The target is a bacterial methylated-DNA--protein-cysteine methyltransferase.

Target sequence: MQLAFTEMDTPVGVLKLVAHDHALVAVMWDNEDHKRVRLANLVRQDDHPILLKTQQQLQDYFSGQRQQFDVPLDFEGTEFQKKVWQALLSIPFGETRSYKQIAEQVGSVNAMRAVGAANGKNPISIIAPCHRVVGASGKLVGFAGGLDNKAILLKLESSTSKF

Starting minibinder sequence: SLEQKEAEVEDILSLIYAKIFTQVTEFLLKLKKEGKIEKVDEMKVNKILNKPLDKIKDEIVEILKQ

Each substitution's effect is inferred from how a structure prediction model rates the interface, so structures and outcomes alike are computed, not measured.

The first mutant changes glutamate 10 to tryptophan in the binder's first helix and is predicted to impair binding severely. Glu10 lies against target Met112 and Ala136 and forms a salt bridge with target Arg113. Tryptophan cannot be placed reliably, and losing the charge pair is a likely cost. The starting sequence remains the working design.

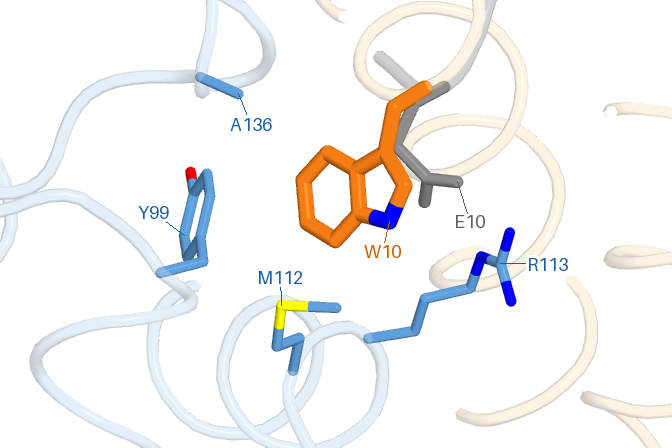
Glutamate 10 to tryptophan near target Met112, Arg113 and Ala136, with the old side chain gray, the new one orange and target residues blue. Dashes in these pictures mark polar contacts in a single prediction; only those that persist from model to model count as bonds in the text.

Changing glutamate 26 to aspartate and phenylalanine 27 to tyrosine, both in helix 1, is predicted to improve binding. The shorter acid keeps the salt bridge to target Lys121, while neither ring at 27 touches the target consistently. Elsewhere, binder Phe21 meets target Ala117, and binder Asn46 and Asn50 gain hydrogen bonds to the backbone of target Asn110. The binder may sit more snugly, though neither substitution can be credited alone. Both enter the working design.

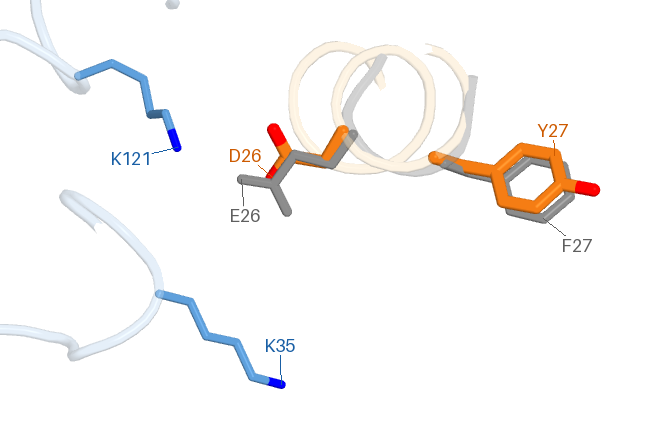
Glutamate 26 to aspartate and phenylalanine 27 to tyrosine, with target Lys35 and Lys121.

A helix 1 mutant combining glutamine 4 to isoleucine with alanine 7 to isoleucine is predicted to impair binding. Position 4 loses its hydrogen bond to the backbone of target Ser137, and Ile7 only grazes the loop where Ala7 rested. Binder Glu10 and Asp11 also lose contacts there, suggesting that the branched side chains unsettle this patch. Neither is kept.

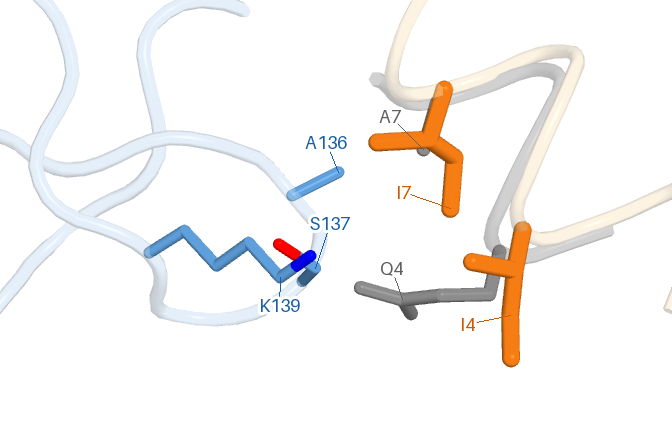
Glutamine 4 to isoleucine and alanine 7 to isoleucine, with target Ala136, Ser137 and Lys139.

Taking aspartate 26 to glutamate and, in helix 2, glutamate 42 to asparagine is predicted to impair binding sharply. Glu26 pairs with target Arg38 instead of Lys121. Asn42 appears too short to keep Glu42's hydrogen bond to target Thr78, and binder Met43 comes away from target Phe80. Either substitution could contribute, and both are dropped.

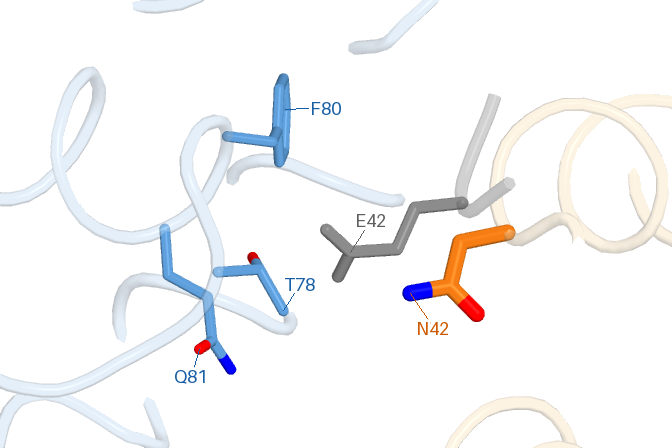
Glutamate 42 to asparagine, with target Thr78, Phe80 and Gln81.

With leucine 15 to glutamate in helix 1 and asparagine 46 to glutamate in helix 2, the prediction is impaired binding. Glu15 trades light contact with target Val141 and Gly142 for a hydrogen bond to the Gly142 backbone, but Glu46 loses the bond to target Asn110. Binder Glu42 also leaves target Thr78. The losses seem to outweigh the gains, and the working design stands.

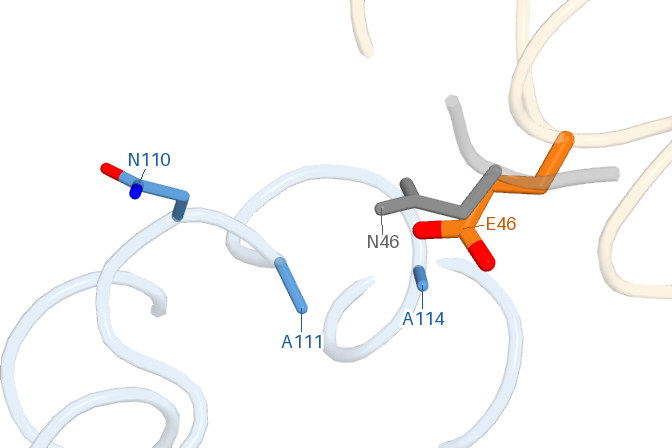
Asparagine 46 to glutamate, with target Asn110, Ala111 and Ala114.

On its own, glutamate 10 to phenylalanine is predicted to impair binding greatly. The ring lies against target Met112 and Arg113 but cannot form a salt bridge. Together with the tryptophan result, this suggests that aromatic bulk cannot replace the charge. Glu10 stays.

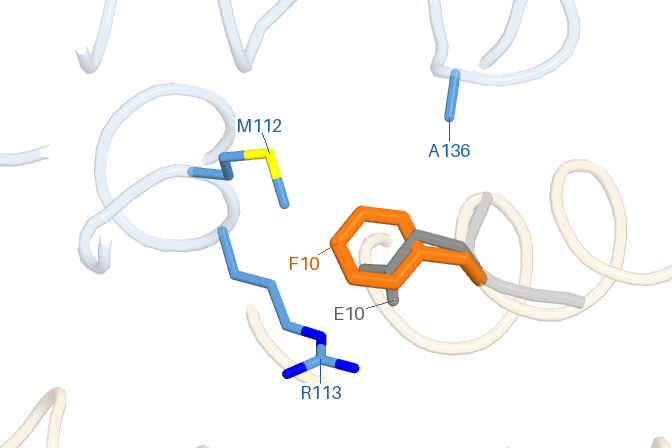
Glutamate 10 to phenylalanine, with target Met112, Arg113 and Ala136.

Pairing glutamate 8 to isoleucine with aspartate 26 to glutamate in helix 1 is predicted to impair binding. Ile8 gives up a salt bridge to target Lys139 and merely brushes Ser137. Glu26 reaches both target Arg38 and Lys121, so an extra salt bridge there does not ensure a better design. The pair is set aside.

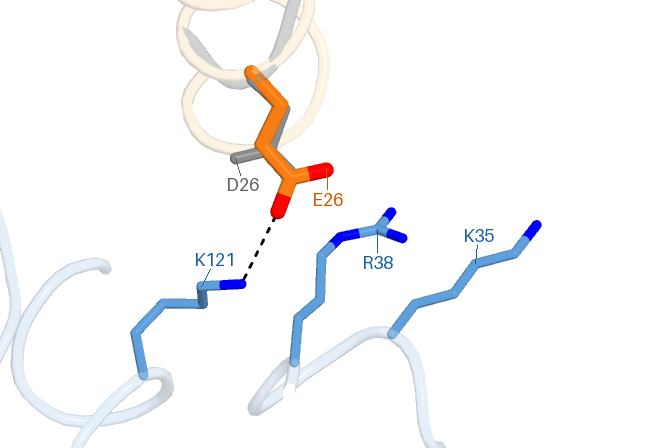
Aspartate 26 to glutamate, with target Lys35, Arg38 and Lys121.

Alanine 18 to leucine, midway along helix 1, is predicted to impair binding severely. Both side chains rest on target Ala117, and the contacts do not explain the drop. The working design keeps alanine.

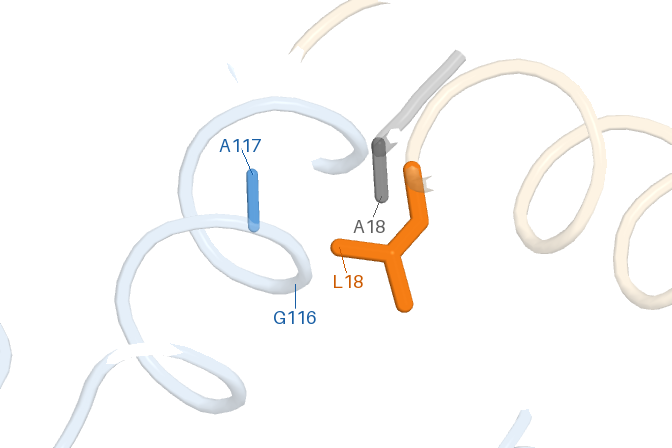
Alanine 18 to leucine, with target Gly116 and Ala117.

In helix 2, methionine 43 to glutamate together with asparagine 46 to aspartate is predicted to impair binding. Met43 covers target Phe80 and Ala111, a nonpolar patch that the charged Glu43 abandons. Asp46 loses the hydrogen bond to the backbone of target Asn110, perhaps because it lacks asparagine's donor group, and binder Asn50 loses its bond there too. Neither substitution is retained.

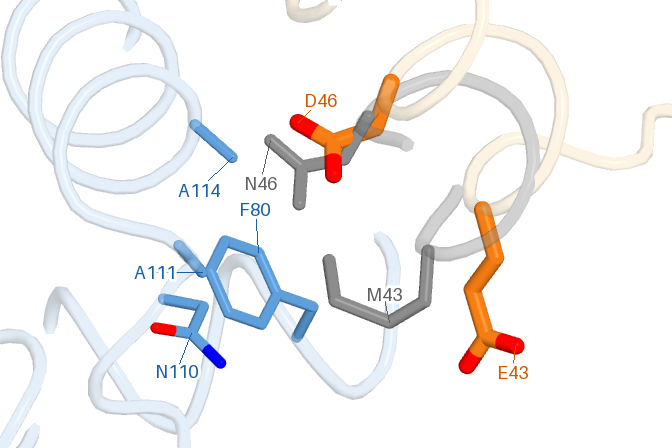
Methionine 43 to glutamate and asparagine 46 to aspartate, with target Phe80, Asn110, Ala111 and Ala114.

The mutant carrying alanine 7 to leucine and glutamate 8 to tyrosine is predicted to impair binding. Leu7 still meets target Ala136 and Ser137, though binder Glu10 loses touch with Ala136. Tyr8 leans on target Lys139 and Val141 in place of the salt bridge. Crowding at 7 or lost charge at 8 could be responsible, and the working design is unchanged.

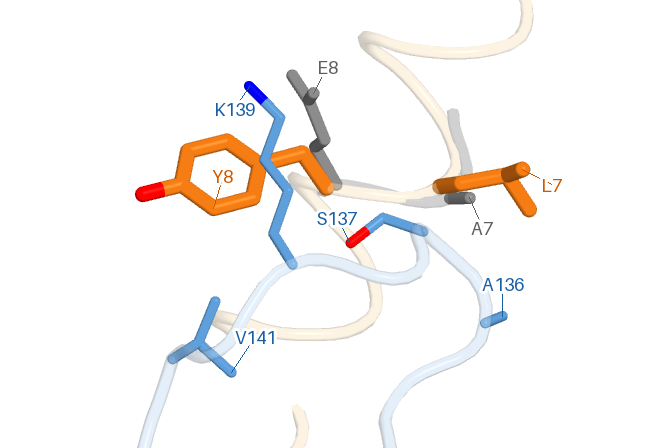
Alanine 7 to leucine and glutamate 8 to tyrosine, with target Ala136, Ser137, Lys139 and Val141.

For glutamate 8 to glutamine plus aspartate 11 to leucine, also in helix 1, the model predicts impaired binding. Gln8 finds no lasting partner. Asp11 hydrogen-bonds to the backbone of target Ala136 and Ser137 and to the Ser137 side chain, whereas Leu11 retains only contact with target Val141. Binder Gln4 and Ala7 also detach, suggesting that the acids help anchor this loop. Both acids stay.

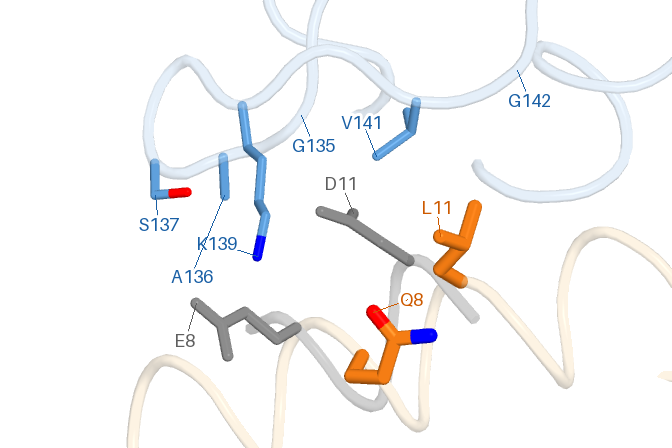
Glutamate 8 to glutamine and aspartate 11 to leucine, with target Ala136, Ser137, Lys139 and Val141.

Alanine 18 to tryptophan, combined with leucine 53 to tryptophan in helix 2, is predicted to improve binding. Where alanine touched only target Ala117, Trp18 also reaches Tyr99, Arg113, Gly116 and Val141 and hydrogen-bonds to the Arg113 backbone. A flat ring with an NH donor may suit this site as leucine did not. Trp53 makes fuller contact with target Arg113 than Leu53 did, although binder Lys57 now sits near that like charge. Position 18 looks the larger contributor but is not isolated here. Both substitutions join the working design.

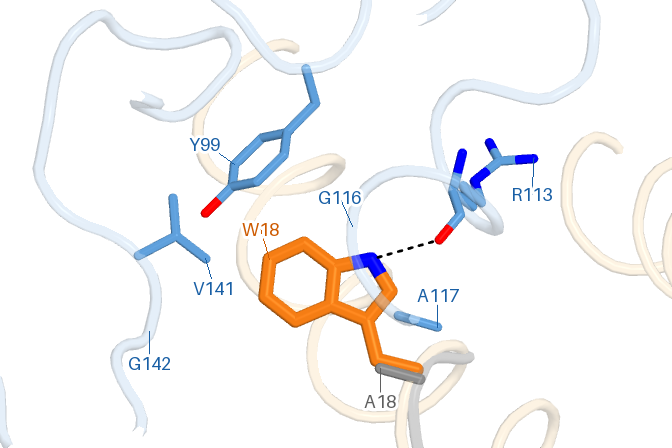
Alanine 18 to tryptophan, with target Tyr99, Arg113, Gly116, Ala117 and Val141.

Changing glutamate 10 to leucine and methionine 43 to valine is predicted to impair binding heavily. Leu10 loses hold of target Met112 and Arg113, again removing the salt bridge, and binder Gln4 and Ala7 slip off the target loop. The shorter Val43 keeps target Phe80 but not Ala111. The result fits a need for charge at 10, though valine may share the cost. Both are discarded.

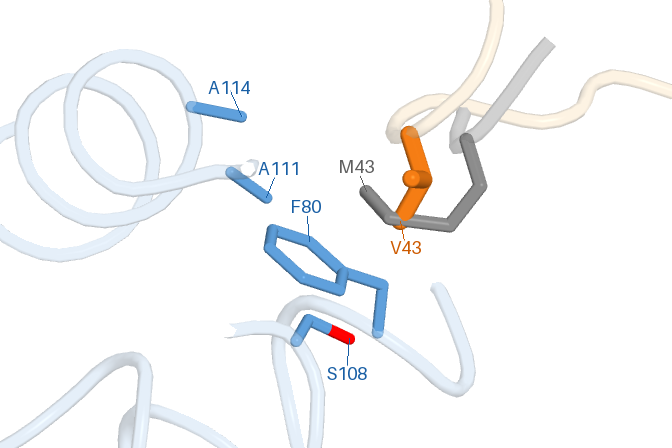
Methionine 43 to valine, with target Phe80, Ser108, Ala111 and Ala114.

Tryptophan 18 to histidine with methionine 43 to phenylalanine brings a large predicted impairment in binding. His18 keeps the backbone hydrogen bond to target Arg113 but no longer reaches Tyr99 or Val141, while Phe43 contacts target Phe80 without Ala111. Reduced coverage at either site may explain the result. Trp18 and Met43 remain.

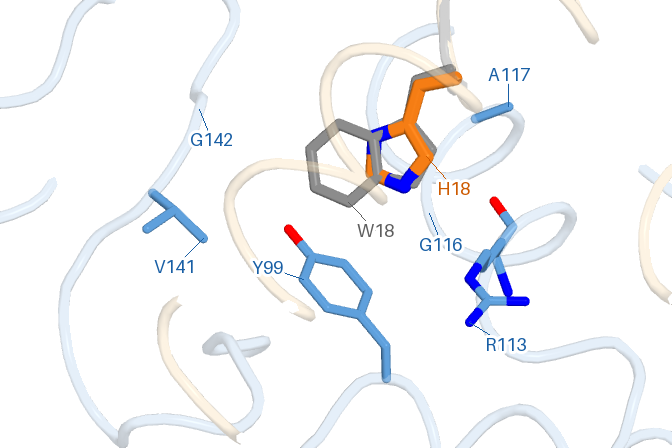
Tryptophan 18 to histidine, with target Tyr99, Arg113, Gly116, Ala117 and Val141.

The single substitution tryptophan 53 to phenylalanine is predicted to improve binding. The smaller ring only skims target Arg113, but binder Lys57 is no longer close to that arginine, and binder Asn50 regains its hydrogen bond to the backbone of target Asn110. These indirect effects plausibly outweigh the reduced packing. Phe53 is carried forward.

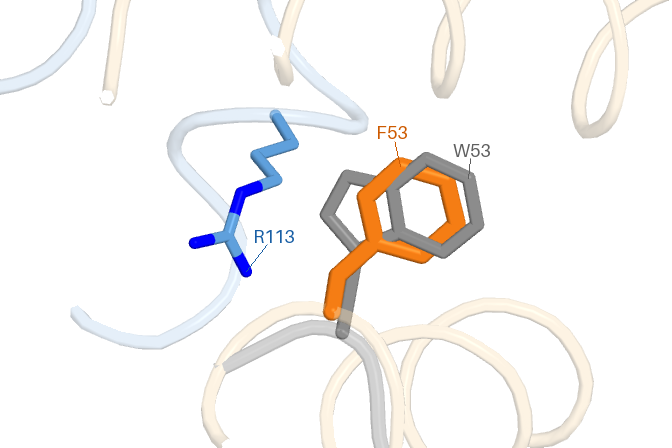
Tryptophan 53 to phenylalanine, with target Arg113.

Combining alanine 7 to valine with aspartate 54 to asparagine, the latter in helix 2, is predicted to impair binding. Val7 keeps only a faint contact with target Ser137, and binder Gln4 and Glu8 lose their polar links to the same loop. Asn54 turns a salt bridge with target Arg113 into a hydrogen bond. Added bulk and lost charge may both matter, and neither substitution is adopted.

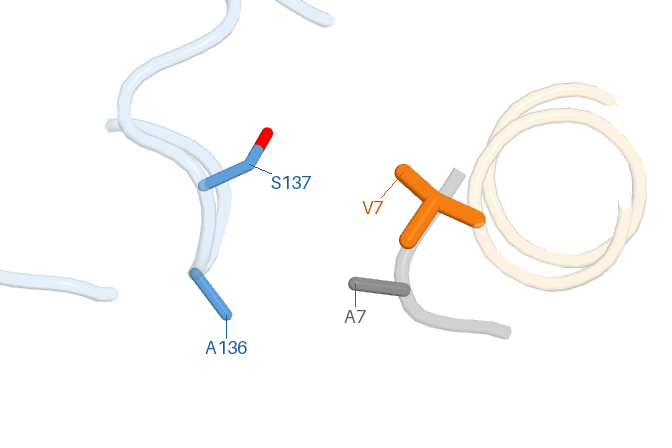
Alanine 7 to valine, with target Ala136 and Ser137.

The best design overall carries alanine 18 to tryptophan, glutamate 26 to aspartate, phenylalanine 27 to tyrosine and leucine 53 to phenylalanine. Together they are predicted to improve binding greatly over the start, and the interface is modelled with confidence.

Final sequence: SLEQKEAEVEDILSLIYWKIFTQVTDYLLKLKKEGKIEKVDEMKVNKILNKPFDKIKDEIVEILKQ

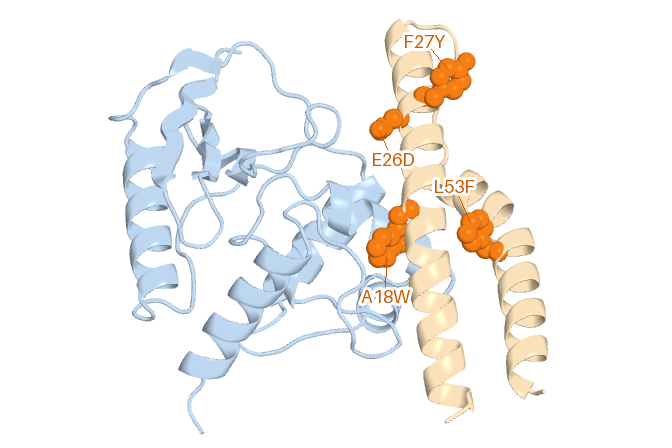
The final complex, with the target pale blue, the binder pale orange and side chains that differ from the start as orange spheres.

The predictions favor a binder that meets this target's positive charges with acids: Glu10 and Asp54 for target Arg113, Glu8 for target Lys139, and Asp26 for target Lys121. The case is clearest for Glu10, since most other positions change only in pairs. Against the target loop around Ala136 and Ser137, they favor a small Ala7 and hydrogen bonds from Gln4 and Asp11. At binder position 18 they prefer tryptophan, whose broad ring reaches target Tyr99 and Val141.

Along helix 2, the favored set is Glu42 bonding to target Thr78, a flexible, nonpolar Met43 across target Phe80 and Ala111, and the amides of Asn46 and Asn50 at the backbone of target Asn110, with phenylalanine preferred to tryptophan at 53. The predictions argue against replacing the interface acids with neutral side chains, enlarging position 7, placing acids at 43 and 46, or using leucine or histidine at 18.